A tyrosine on a beta strand stands out at this site on the target, a BMC domain-containing protein from Acidimicrobiia. Around it lie strands rich in alanine and leucine, a largely nonpolar helical patch, and loops bearing acidic residues. The binder is an 80-residue helical miniprotein. Nothing here is measured in a lab: the structures are predictions, and each effect is judged from a computed score for the interface.

Target sequence: MANPAVGLLEFSSIARGIVSGDAMVKRAPVASAYAGTVHPGKYLVLVAGDTASVEEAMAAGREVGAGMVLDAVFLADIHPDVVTAMLNEAPTRPESGEALGVVETSTTSAVIDAADAGVKAADVAVGQLRLSDGLGGKGYVLFSGVVADVEAAVDAAVVRAGSQLVESAVIASLHEEIADNLWTAARFLERIHTHEVGA

Starting binder: HYSEPEQYLFYLFKIMAAFIKQSFKNGQITKEQALRLMDQNLEMFKKNGTPEQRKALEKHRPALKEEFKKIIDEEEARLQ

The two are predicted to dock like this:
Amino acid sequence: MANPAVGLLEFSSIARGIVSGDAMVKRAPVASAYAGTVHPGKYLVLVAGDTASVEEAMAAGREVGAGMVLDAVFLADIHPDVVTAMLNEAPTRPESGEALGVVETSTTSAVIDAADAGVKAADVAVGQLRLSDGLGGKGYVLFSGVVADVEAAVDAAVVRAGSQLVESAVIASLHEEIADNLWTAARFLERIHTHEVGA
Amino acid sequence: HYSEPEQYLFYLFKIMAAFIKQSFKNGQITKEQALRLMDQNLEMFKKNGTPEQRKALEKHRPALKEEFKKIIDEEEARLQ
């Protein structure tokens, strides 16, 4: 398989997160790394590359981060639909009449893990994948499709979210006005959040 | 219809683009900083990659840089 592994560590301390991220990229030759603050006052480090390098980097980050690691996620083969959803938060508006699954998590790392599990478990679309900023440090993912598939996706996502699960729900037949509101509200919230941060 | 090293590169690019774009959208970095971070990540890929991965990067680097600039320019337009 050509797809890289991805490892995420989420820290309750910016200072410890920076030191941990430095240790991670020094421990192994990861192909890519991202480190930055996430709302509210957390720090996220992502490393990607071959499985062995990512595993070694994650071990270093956990060791240095110690009790300040809020969450740790390792994905050996992250699904392309999750990556697409992260890049384009609203790629396809859910159709009215489709089932909608919602999974809400307390960390950015957990919602990515949950989204990956859901799309791997069933034939669903990722309608939205929202990460931490503007959500009080939470994340959520929306799955859409036929009800049986959405139920399976949500079940798998809930298992993977584990202790980070805030809530999940399945709506068997999404009303057109609610679908429109979800798509419009996501765009509206995005604009408001950006202005507040820039002020 | 891309080779394995090319598919690997494009996938990593998408992951990094998503996270860097998020930082730019949230006002944490400027456009210039976002572009520089992507360049730095492509250099990390080159440094730590196989010969085949480095070859794929050198072939596609201009297109990837242009694509990322488009992503950031579109996000900048939405913020205004």

Each round makes substitutions in the parent sequence, meaning the best binder so far, and is compared with it.

Q: How does Tyr8Arg/Phe45Tyr, in the binder's first and second helices, affect the design?

A: The pair is expected to reduce affinity and is dropped. Tyr8 lies against the target's Asn3, Pro4 and Gly49 and hydrogen bonds to its Asp50 backbone. Arginine keeps only Pro4 and bonds to the target's Ala2 backbone instead. Position 45 retains its backbone bond to target Ala31. Losing the flat ring at position 8 is a plausible cause, but neither substitution is tested alone.

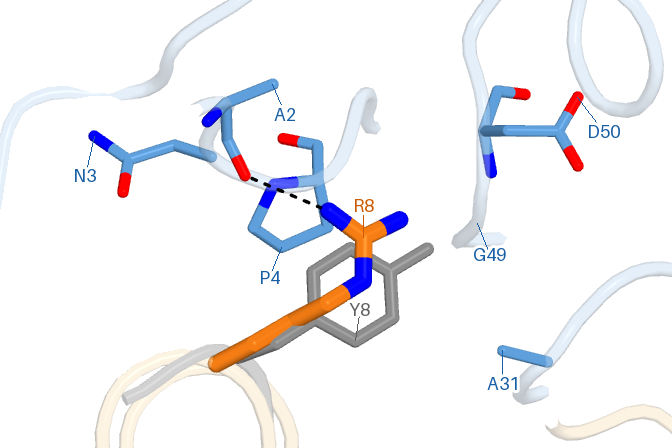
Tyr8Arg near target Asn3, Pro4, Gly49 and Asp50, with the old side chain gray, the new one orange and the target's residues blue. The close-ups each come from a single predicted structure, whose polar contacts are dashed; a bond that most other predictions lack is treated as absent in the text.

Q: What comes of Lys21Met/Asn26Phe, both in the first helix?

A: Predicted binding is essentially unchanged, so the parent sequence stays. Methionine gives up the lysine's hydrogen bond to the target's Leu87 backbone. Phenylalanine rests against target Asp133, as the asparagine does, but cannot hydrogen bond to it. These polar links seem dispensable, unless the two effects cancel.

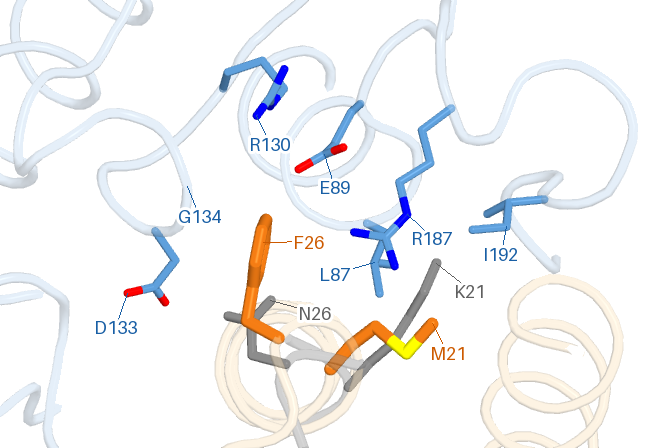
Lys21Met and Asn26Phe with target Leu87, Glu89 and Asp133.

Q: What happens with Ile15Gly/Asn41Asp, in the first and second helices?

A: This variant is far inferior by the score and is discarded. The model cannot place it reliably, so its contacts are unknown. In the parent sequence, Ile15 nestles against the target's Leu46 and Val83, and Asn41 hydrogen bonds to its Ala33 backbone. Glycine removes a nonpolar side chain and tends to destabilize helices, while aspartate lacks the amide's hydrogen bond donor. Either or both could be responsible.

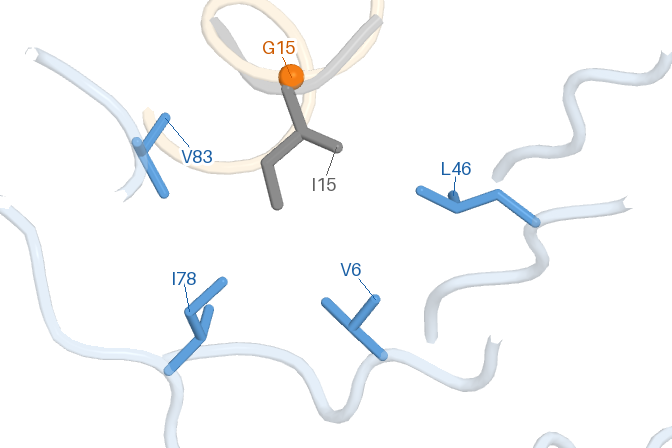
Ile15Gly, laid onto the parent sequence's pose, with target Val6, Leu46, Ile78 and Val83.

Q: How does Asn48Leu fare in the second helix?

A: It is predicted to diminish binding and is not kept. Asn48 touches the target's Pro29 and hydrogen bonds to its Val30 backbone. Leucine contacts both residues but has no polar group, which suggests that the bond is worth more here than added nonpolar surface.

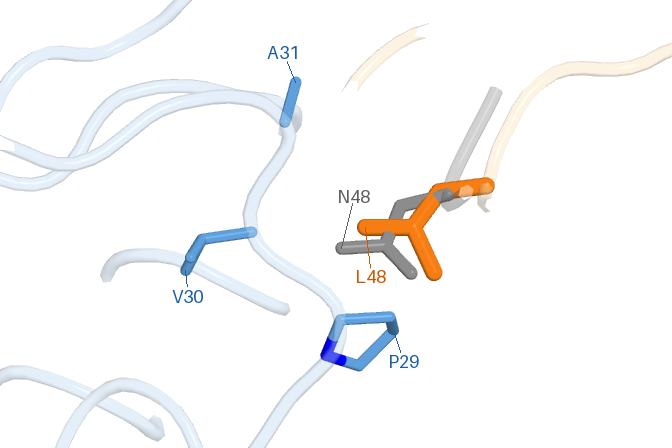
Asn48Leu beside target Pro29, Val30 and Ala31.

Q: What does Met44Ala do, one turn earlier in that helix?

A: Predicted binding is reduced, and the methionine stays. Its long side chain lies along the target strand formed by Ala31, Ser32 and Ala33, whereas alanine only grazes Ala31. With such small residues on the target, the binder probably has to supply the bulk that closes the gap.

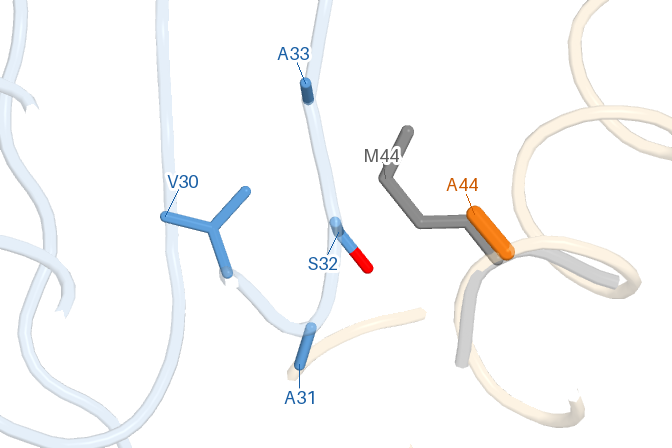
Met44Ala against the target strand from Val30 to Ala33.

Q: What is the effect of Ile71Met in the third helix?

A: The score hardly moves, and the parent sequence stands. Ile71 leans on the target's Leu87, which methionine scarcely reaches, so this contact appears to be minor. The binder's Lys25 also loses its salt bridge to target Glu190, with no evident cost.

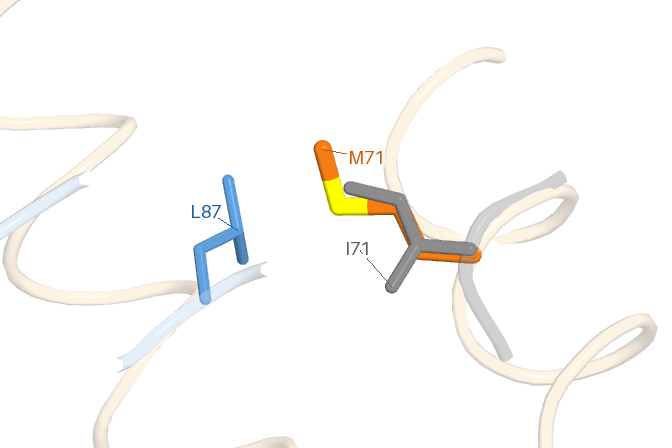
Ile71Met next to target Leu87.

Q: How does Phe19Tyr, in the first helix, compare with the parent sequence?

A: It is inferior by the score and is set aside. Phe19 occupies a pocket lined by the target's Tyr34, Leu44, Leu46 and Met86. Tyrosine keeps those neighbors and also reaches target Leu8, but its hydroxyl gains no hydrogen bond to the target. A polar group in so oily a place may be costly. The binder's Asn26 also loses contact with target Asp133.

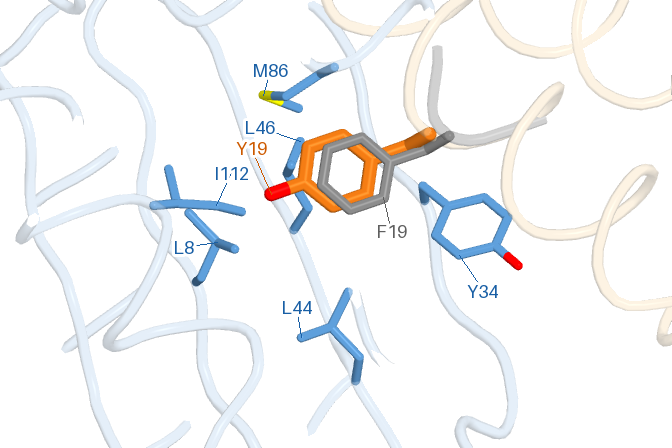
Phe19Tyr among target Leu8, Tyr34, Leu44, Leu46 and Met86.

Q: What follows from Met44Asn?

A: This substitution is expected to reduce affinity, so methionine is retained. Asparagine hydrogen bonds to the backbone of the target's Val30 and Ala31 but gives up the packing along its Ala31, Ser32 and Ala33. Together with the alanine result, this implies that covering the strand matters more than bonding to it from this position.

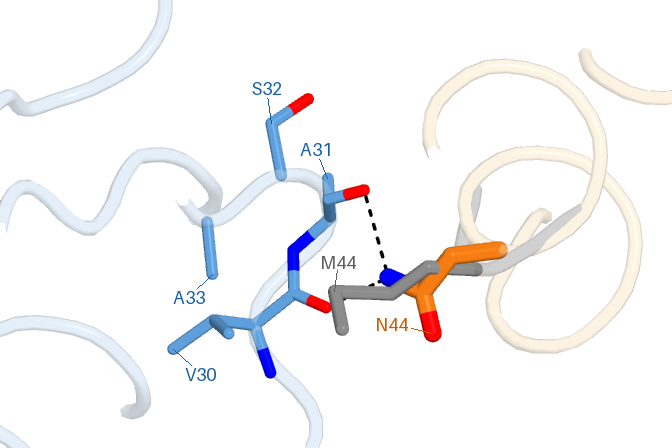
Met44Asn with target Val30, Ala31, Ser32 and Ala33.

Q: Where does Ala18Leu/Glu75Ala, in the first and third helices, leave the design?

A: The pair is predicted to diminish binding sharply and is rejected. Ala18 sits against the target's Met86 and Leu87, and leucine meets the same residues, while the binder's Phe19 loses touch with target Met86. Position 75 has no lasting target contact in either form. Leucine may be too large for a snug spot, though an effect of Glu75Ala on the binder's own fold cannot be excluded.

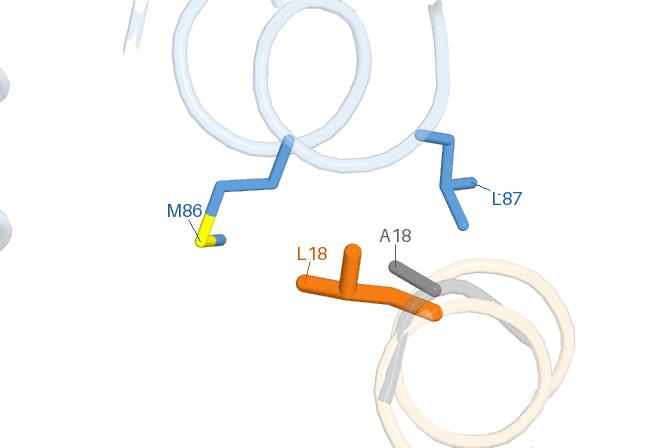
Ala18Leu facing target Met86 and Leu87.

Q: What does Phe19Glu do?

A: Predicted binding is greatly reduced, and the substitution is dropped. Glutamate still touches the target's Tyr34 and Leu46 but loses its Leu44 and Met86. The likely penalty is for taking a charged carboxylate out of water and placing it among nonpolar side chains with no countercharge.

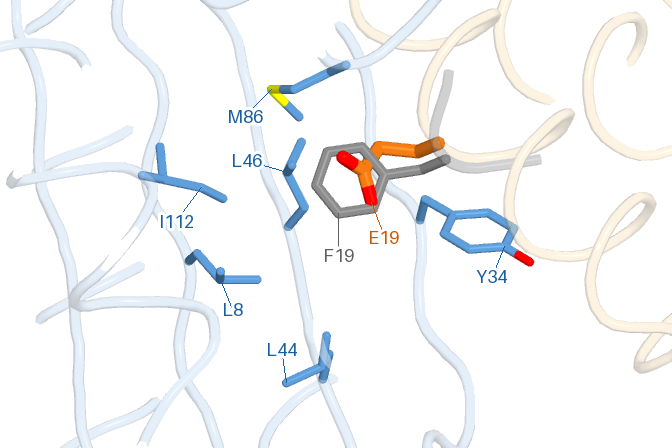
Phe19Glu among target Tyr34, Leu44, Leu46 and Met86.

Q: How does Lys21Asn turn out?

A: Predicted binding is about the same, and the lysine remains. The shorter asparagine loses the hydrogen bond to the target's Leu87 backbone and only brushes that residue, while the binder's Lys14 comes into contact with it. As in the round containing Lys21Met, this bond seems to count for little.

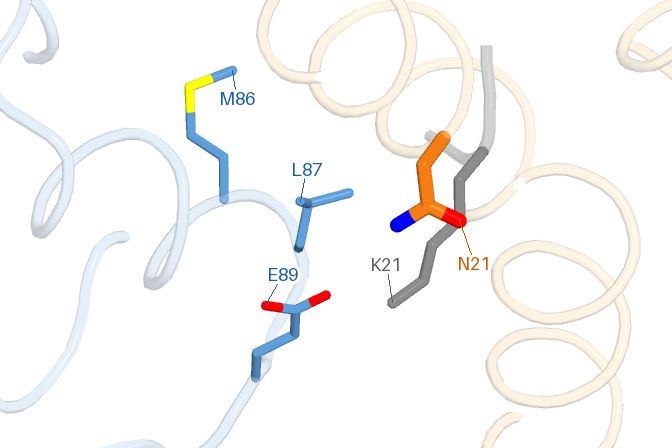
Lys21Asn near target Met86, Leu87 and Glu89.

Q: What results from Glu4Asp/Ser23Arg, both in the first helix?

A: The combination is inferior by the score and is not adopted. Ser23 hydrogen bonds to the target's Tyr34, whereas arginine merely lies against it. Either acid at position 4 only skims the target's N-terminus. New contacts from the binder's Tyr2 to target Asn3, Pro4 and Asp50 do not offset the loss. The missing serine bond may be the cause, but the pairing leaves that open.

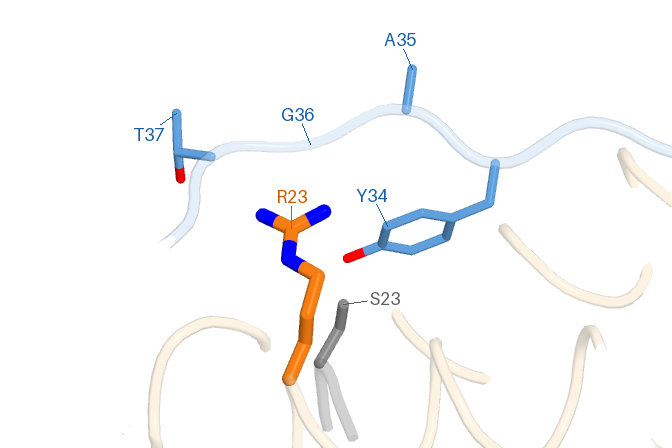
Ser23Arg beside target Tyr34, Ala35, Gly36 and Thr37.

Q: How does Phe19Met fare?

A: It is predicted to boost binding, and this variant becomes the parent sequence. Methionine contacts the target's Tyr34 and Leu46 but no longer its Leu44 or Met86. Glutamate touches the same residues as methionine and fares far worse, so chemistry seems to decide the matter. A flexible nonpolar chain may settle into the pocket more easily than a rigid ring, although the contacts alone do not explain the gain.

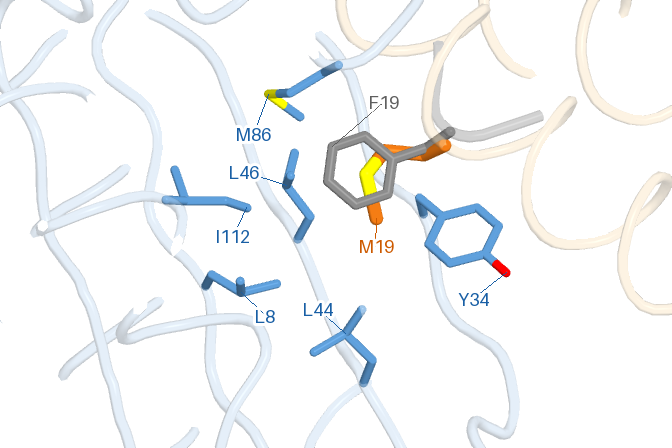
Phe19Met among target Tyr34, Leu44, Leu46 and Met86.

Q: What happens with Tyr11Gln in the first helix?

A: Predicted binding is improved, and the substitution joins Met19 in the parent sequence. Tyr11 spreads over the target's Asn3, Pro4, Ile78, Pro80 and Val83 and hydrogen bonds to its Ile78 backbone. Glutamine keeps only Pro4, while the binder's Gln7 and Lys14 gain contact with target Ala2 and Leu87, respectively. The lost contacts cannot account for the result, though a slimmer side chain might let the helix seat better.

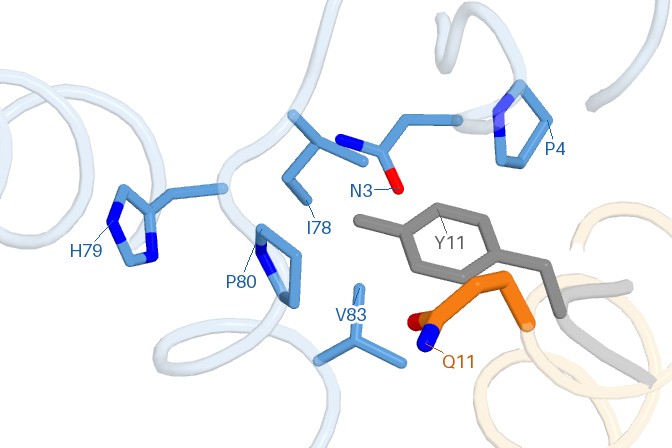
Tyr11Gln with target Asn3, Pro4, Ile78, Pro80 and Val83.

Q: What is the effect of Asn48Asp?

A: It is expected to reduce affinity, so asparagine stays. Aspartate has nearly the same shape and still touches the target's Pro29, but the hydrogen bond to its Val30 backbone disappears. Neither aspartate nor leucine can donate a side-chain hydrogen bond, which points to the amide NH2 as the useful feature.

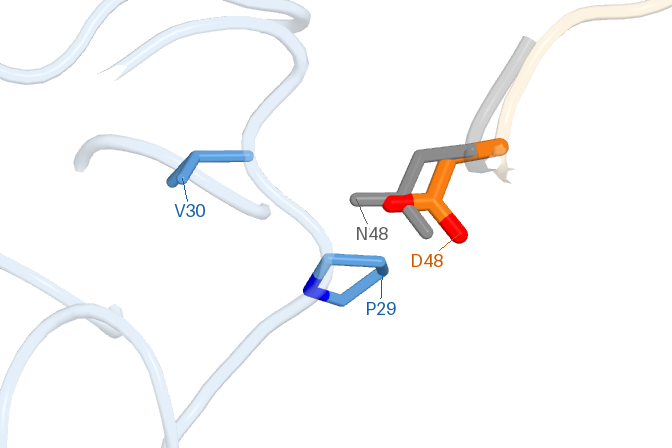
Asn48Asp next to target Pro29 and Val30.

Q: How does Gln22Arg/Glu67Lys, in the first and third helices, affect the design?

A: The pair is expected to enhance affinity, and both substitutions are kept. Gln22 hydrogen bonds to the target's Leu131 backbone. Arginine instead bonds to the target's Tyr34 and Thr37 backbone and forms a salt bridge with its Asp133, a good match for a long, positively charged donor. Position 67 makes no persistent target contact before or after. Arginine is the likelier contributor, but the two are never separated.

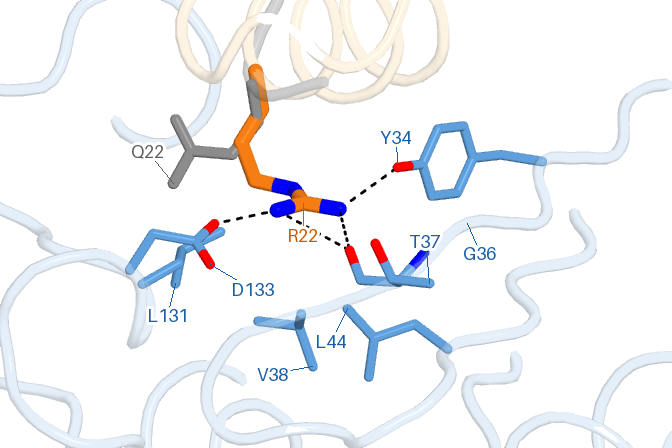
Gln22Arg with target Tyr34, Thr37, Leu131 and Asp133.

The best design overall carries Tyr11Gln/Phe19Met/Gln22Arg/Glu67Lys. It is far superior to the starting binder by the score, and its interface is predicted with confidence.

Final binder: HYSEPEQYLFQLFKIMAAMIKRSFKNGQITKEQALRLMDQNLEMFKKNGTPEQRKALEKHRPALKEKFKKIIDEEEARLQ

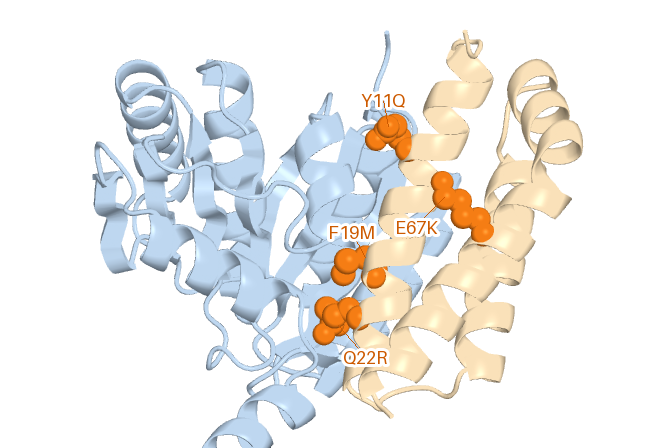
The whole final complex, with the target pale blue, the binder pale orange and the side chains that differ from the start as orange spheres.

For this target, the predictions favor a first helix with a nonpolar center of modest bulk. Binder position 19, against the target's Tyr34 and Leu46, does best with methionine, followed by phenylalanine, while tyrosine and especially glutamate are disfavored. At position 11, glutamine is preferred to tyrosine. Ile15 and the small Ala18 look worth keeping, as do Tyr8 and Ser23, though the evidence for each comes from paired substitutions. With the same caveat, arginine at position 22 suits the polar rim formed by the target's Tyr34, Thr37 and Asp133.

On the second helix, the predictions favor a long nonpolar side chain at position 44 to cover the target's Ala31 to Ala33, and an amide donor at position 48 for its Val30 backbone. Asn41 may play a similar role at target Ala33. Positions 21, 26 and 71 appear tolerant of the substitutions tried. The changes to avoid are polar or charged groups in the position 19 pocket, short side chains at 44, loss of the donor at 48 and, less certainly, glycine at 15 or added bulk at 18.